# Substitutions in a nanobody directed at DNA phosphorothioation-associated protein 4

The nanobody covers a largely helical surface of DNA phosphorothioation-associated protein 4 from Streptosporangiaceae, where aromatic and aliphatic side chains lie among polar residues and short loops. All structures and outcomes described here come from computational prediction, not measurement.

Target sequence: MMTSPSEQRVRRPKGHESLIQQLSKDGDGPFTSMAATLLFAASVGYAQERREQFSETGEPIRYEVFRRSPTAEAFIDSLGVMEHPGDASILSEERLGERVTIFEEYANGGLNYIQGEINASKSRVMDVLLEMVRRADRDQRSGGLPPELGQFFSPPEF

Starting nanobody: EVQLVESGGGLVQPGGSLRLSCAASGVDFVVSQTGWFRQAPGKGREFVATHARGANGIRTNYADSVKGRFTISRDNAGNSVYLQMNSLRAEDTAVYYCLFFVFLLGGSLELPAYWGQGTQVTVSS

Numbering is sequential along each chain and follows no antibody scheme. Substitutions are always in the binder, and each variant is compared with the working design, the best so far.

## Alanine in place of Ile58, valine in place of Phe103, proline in place of Leu109

Ile58 in CDR2 has no stable partner. In CDR3, Phe103 meets target Phe40, Ser43 and Val133, and Leu109 meets target Phe31, Met126, Leu129 and Leu130. The modelled interface deteriorates sharply, leaving no reliable pose. Lost hydrophobic packing or a proline-distorted loop could be responsible.

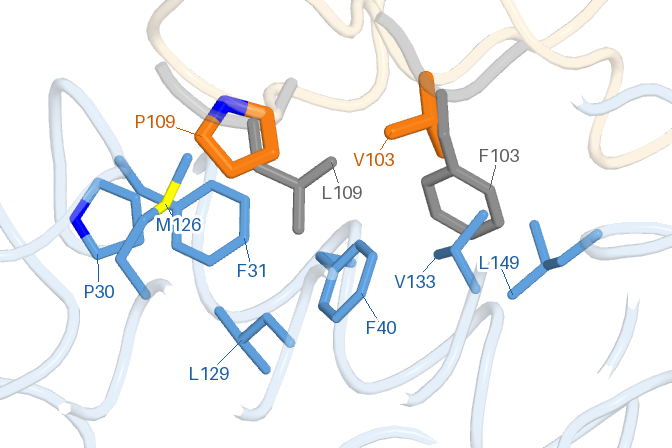
Pro109 and Val103 near target Phe31, Phe40 and Val133, with old side chains gray, new ones orange and target residues blue. In every panel, a dashed line is a polar contact in that particular model; a bond that most other predictions lack is treated as absent in the text.

## Valine in place of Arg59, serine in place of Ala113

Arg59 in CDR2 hydrogen-bonds to target Tyr46 and rests against Glu49, while the backbone of Ala113 in CDR3 bonds to target Thr71. Predicted binding falls steeply, and the binder cannot be placed with confidence. Valine lacks arginine's reach and donor groups, though serine may also contribute.

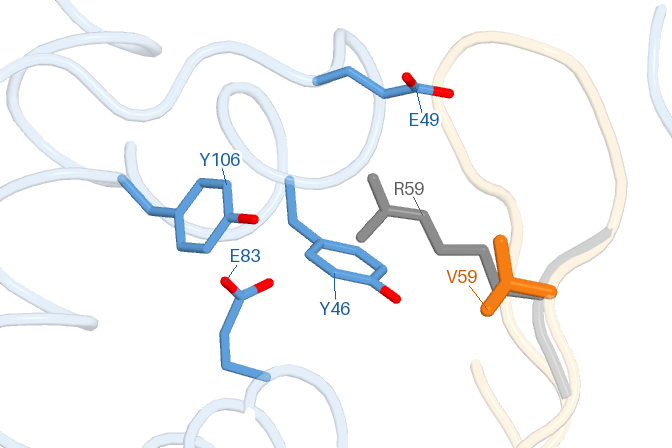
Val59, overlaid on the earlier pose, near target Tyr46 and Glu49.

## Leucine in place of Gln33

Gln33 in CDR1 lies against target Met82. The substitution is predicted to boost binding and enters the working design. Leucine keeps Met82 and adds Phe75, nonpolar neighbours that probably suit it better than an amide, although binder Ser32 loses its hydrogen bond to target Ser43.

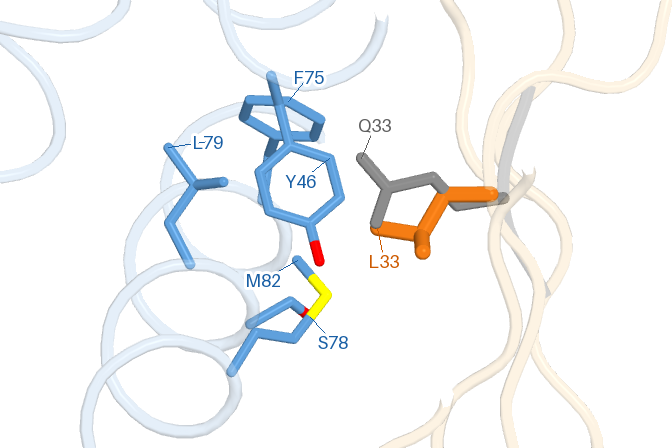
Leu33 beside target Phe75 and Met82.

## Phenylalanine in place of Ala52

Ala52 in CDR2 touches target Tyr46. With this substitution the modelled interface deteriorates severely, and no dependable pose emerges. The ring may be hard to accommodate among its present neighbours, but no contacts are available to confirm this.

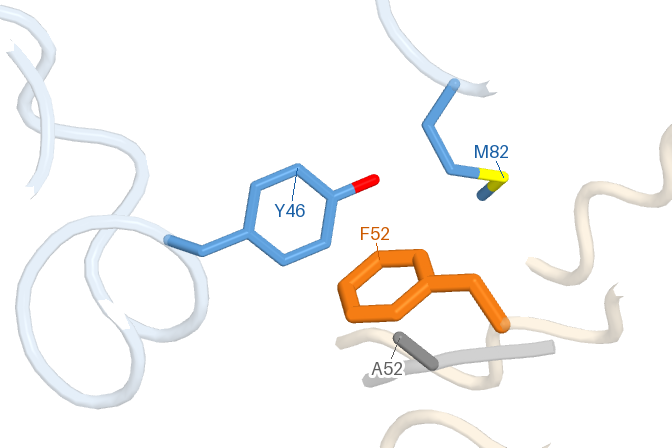
Phe52 near target Tyr46 and Met82.

## Asparagine in place of Ala52, alanine in place of Pro112

Ala52 again starts against target Tyr46, and Pro112 in CDR3 only grazes target Thr71. The modelled interface improves greatly, so both substitutions are kept. Their own contacts hardly change, but binder Glu110 gains target Phe31 and Thr32, and Leu111 gains Ser43, as a few other contacts lapse. Removing proline may let CDR3 resettle, although neither substitution is isolated.

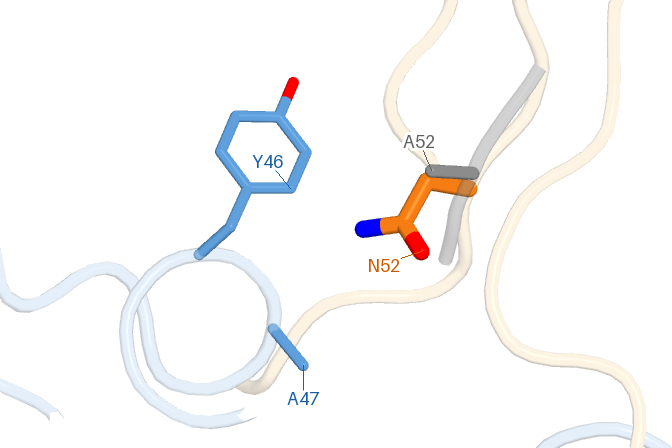
Asn52 beside target Tyr46 and Ala47.

## Phenylalanine in place of Glu110

Glu110 in CDR3 contacts target Phe31, Thr32 and Ala36, hydrogen-bonding to the side chain and backbone of Thr32. The variant is predicted to bind far more weakly and has no credible pose. A phenyl ring cannot replace the carboxylate's hydrogen bonds, a likely cause.

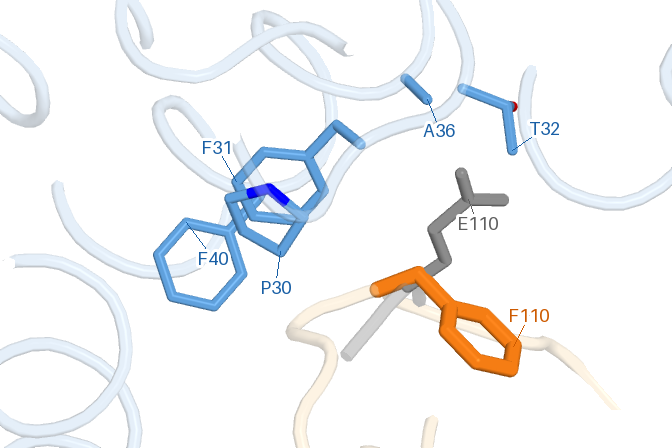
Phe110, overlaid on the earlier pose, near target Phe31, Thr32 and Ala36.

## Phenylalanine in place of Ser32 and Asn52, tyrosine in place of Phe103

Ser32 in CDR1 brushes target Ser43 and Gln140, Asn52 meets Tyr46, and Phe103 sits against Phe40, Ser43 and Val133. Together the substitutions are predicted to boost binding, and all are carried forward.

Phe32 contacts target Ser43 and Phe75, Phe52 spans Tyr46 and Ala47, and Tyr103 keeps its packing while hydrogen-bonding to Ser43. Binder Arg53 and Arg59 gain bonds to the target backbone as Ala55 and Asn56 lose theirs. Credit cannot be divided, but the tolerance of Phe52, so damaging earlier, suggests that its effect depends on the surrounding residues.

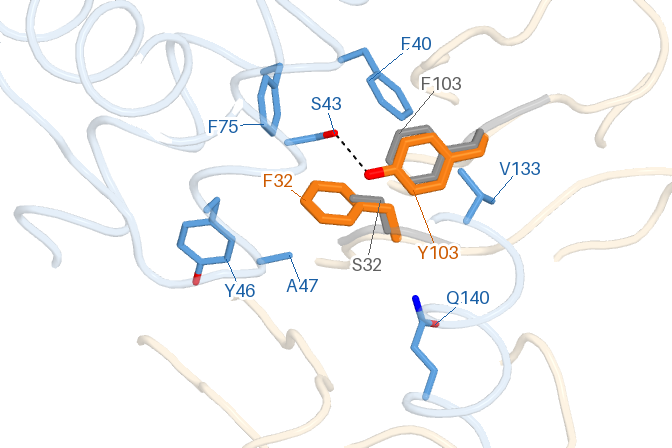
Tyr103 and Phe32 among target Phe40, Ser43, Phe75 and Val133.

## Tyrosine in place of Val31, threonine in place of Arg59, isoleucine in place of Ala113

The backbone of Val31 in CDR1 bonds to target Gln140, Arg59 to the backbone of Tyr46 and Ala47, and Ala113 to Thr71. The modelled interface deteriorates markedly. Ile113 preserves its bond, whereas Tyr31 scarcely reaches Gln140 and Thr59 has no steady partner, which points to lost hydrogen bonds at those two positions.

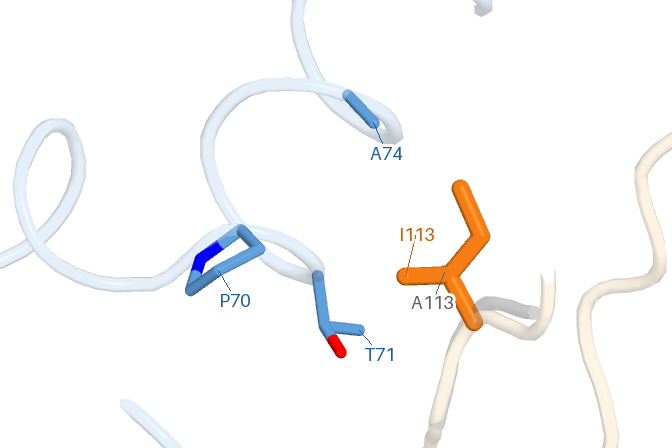
Ile113 near target Pro70, Thr71 and Ala74.

## Leucine in place of Val31, threonine in place of Leu33

Val31 supplies the backbone bond to target Gln140, and Leu33 rests on Met82. This pair is predicted to diminish binding. Leu31 forfeits the bond, and the shorter, more polar Thr33 loses steady contact with the target. Either loss could matter.

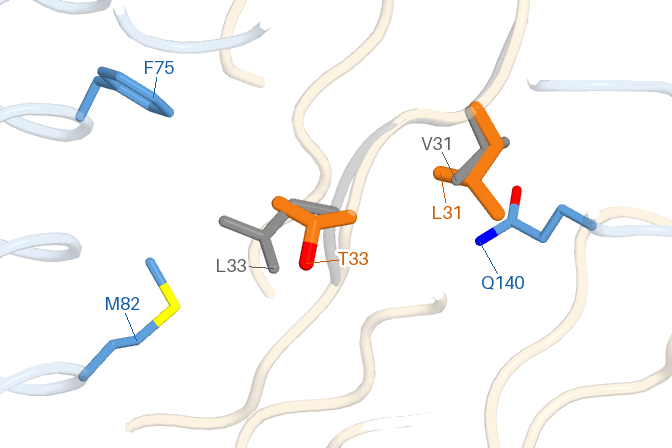
Thr33 and Leu31 with target Phe75, Met82 and Gln140.

## Tyrosine in place of Ala112

Ala112 makes only glancing contact with target Thr71. Predicted binding is essentially unchanged, and alanine stays. Tyrosine engages Thr71 no more closely, so its ring probably adds little; a new salt bridge from framework Arg45 to target Asp77 brings no net gain.

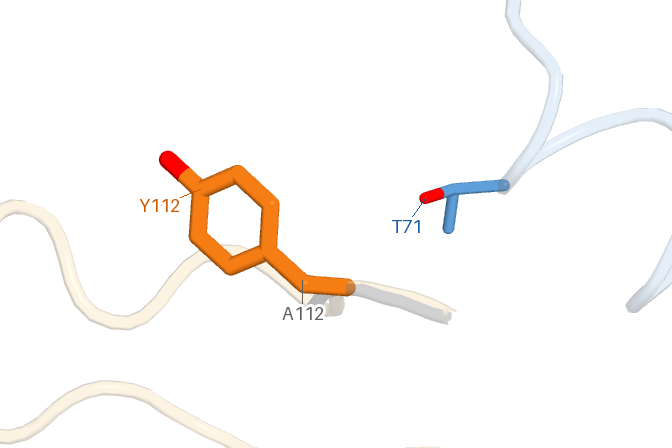
Tyr112 beside target Thr71.

## Tyrosine in place of Phe52, arginine in place of Gly54, glutamine in place of Ala55

In CDR2, Phe52 covers target Tyr46 and Ala47, Gly54 skims Asp139, Gly143 and Gly144, and Ala55 touches Asp139. The modelled interface deteriorates. Tyr52 keeps its partners and Arg54 forms a salt bridge with target Glu49, but Gln55 makes little contact and binder Arg59 releases Tyr46. The new pairing may come at the expense of an established one.

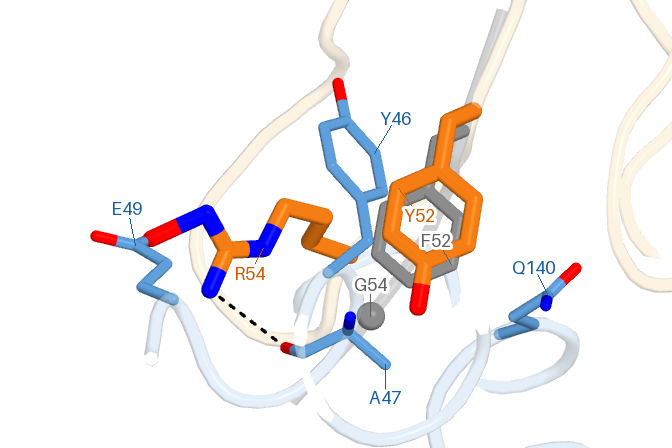
Arg54 and Tyr52 near target Tyr46, Ala47 and Glu49.

## Leucine in place of Phe32, glutamine in place of Arg53

Phe32 contacts target Ser43 and Phe75, while Arg53 in CDR2 bonds to the Gln140 backbone and touches Gly143. The modelled interface holds roughly steady, and the working design stands. Leu32 retains both partners, and Gln53 still meets Gln140 without the bond, suggesting that neither the ring nor the charge is essential.

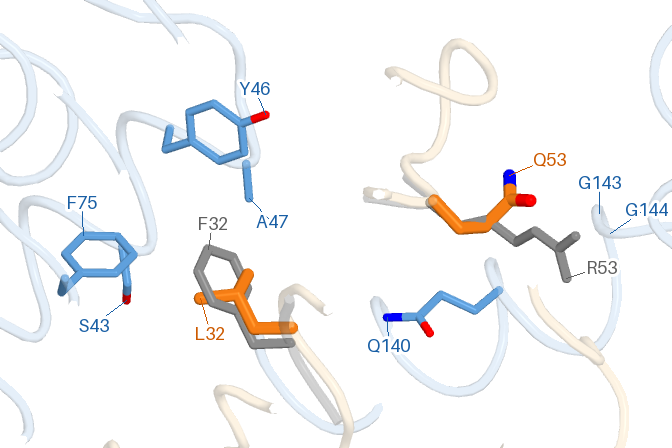
Leu32 and Gln53 with target Ser43, Phe75 and Gln140.

## Isoleucine in place of Ala55 and Leu109, aspartate in place of Phe101

Ala55 touches target Asp139, and Phe101 in CDR3 covers Ala74, Phe75 and Ser78. Leu109 lies among target Phe31, Phe40, Met126, Leu129 and Val133. The combination is predicted to diminish binding. The pose shifts; both isoleucines keep similar contacts, but Asp101 offers only a hydrogen bond to Ser78. Trading aromatic packing for a charge is a plausible cause.

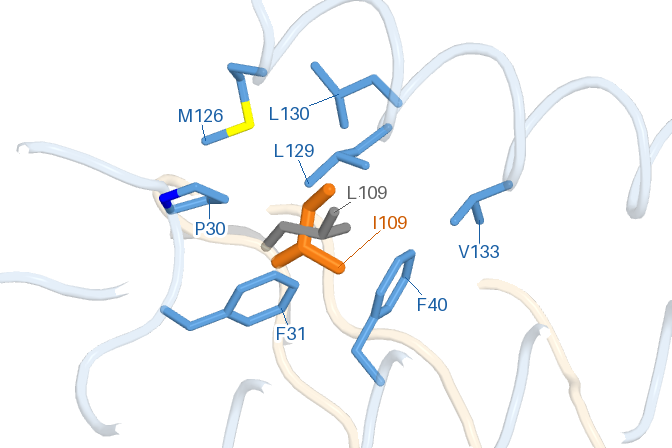
Ile109 among target Phe31, Phe40, Met126, Leu129 and Leu130.

## Tyrosine in place of Val30

Val30 in CDR1 rests on target Val133 and Asp137. Little changes in predicted binding, so valine remains. Tyrosine additionally reaches Ala136 and Gln140, and the contacts do not explain why this yields no benefit.

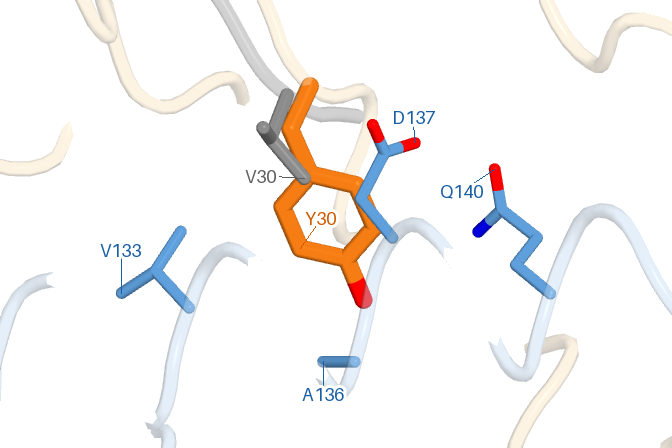
Tyr30 against target Val133, Ala136, Asp137 and Gln140.

## Tyrosine in place of Ala55, glutamate in place of Leu109

Ala55 adjoins target Asp139, and Leu109 occupies the hydrophobic cluster around Phe31 and Leu129. The modelled interface deteriorates drastically, with no trustworthy pose. Burying a carboxylate there is probably costly, though tyrosine's bulk may share the blame.

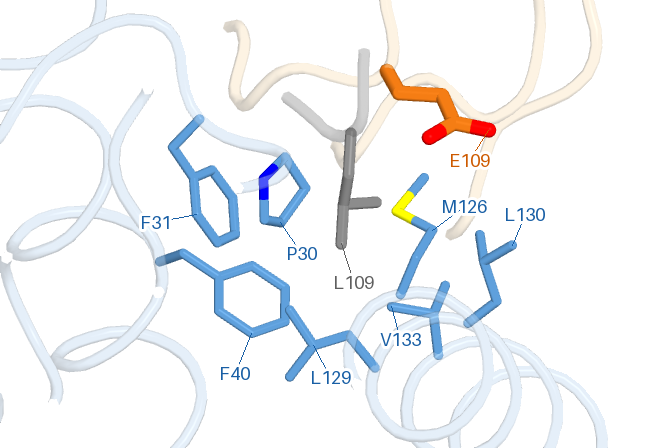
Glu109, overlaid on the earlier pose, near target Phe31, Met126 and Leu129.

## Valine in place of Phe32, glycine in place of Ser108

Phe32 meets target Ser43 and Phe75, whereas Ser108 in CDR3 grazes Pro30 and Thr32. These substitutions are predicted to diminish binding. Val32 loses both partners and Gly108 remains peripheral. Valine seems too short for a gap that leucine spans, although glycine may also loosen CDR3.

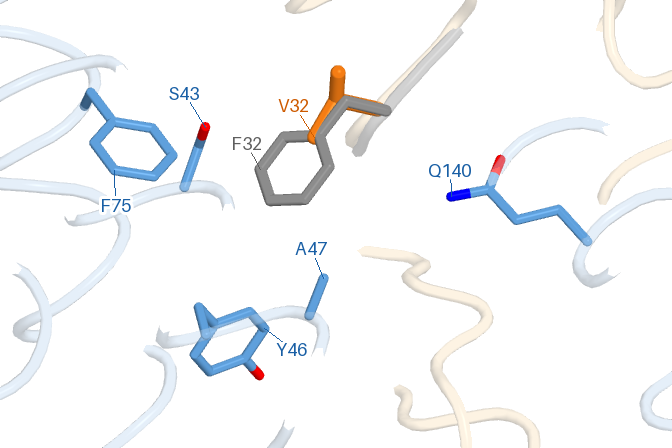
Val32 with target Ser43, Phe75 and Gln140.

## The resulting design and the target's preferences

The best design carries Phe32, Leu33, Phe52, Tyr103 and Ala112. Its modelled interface is confident and far better than the starting one.

Final sequence: EVQLVESGGGLVQPGGSLRLSCAASGVDFVVFLTGWFRQAPGKGREFVATHFRGANGIRTNYADSVKGRFTISRDNAGNSVYLQMNSLRAEDTAVYYCLFFVYLLGGSLELAAYWGQGTQVTVSS

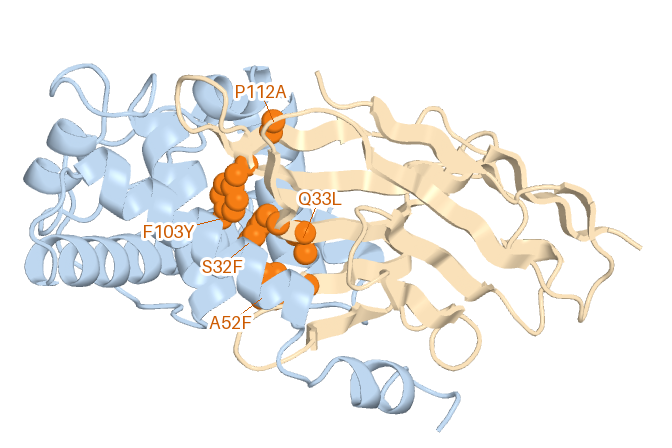
The final complex, with the target pale blue, the binder pale orange and side chains differing from the start as orange spheres.

The predictions favor a hydrophobic centre on the binder: leucine at 109 against target Phe31, Phe40 and Leu129, Phe101 against Phe75, and Leu33 against Met82. Position 32 suits phenylalanine or leucine, long enough to reach target Phe75, and position 103 suits an aromatic ring, with tyrosine also bonding to target Ser43.

Around this centre they favor keeping binder Arg59 for target Tyr46 and Ala47, Glu110 for Thr32, and the backbone bonds of Val31 to Gln140 and Ala113 to Thr71. Extra bulk at 30 or 112 gains nothing, and a ring at 52 appears to depend on context. The models argue against charges at 101 or 109, proline at 109, short side chains at 32, 33, 59 or 103, and phenylalanine at 110, although most of this evidence comes from combined substitutions.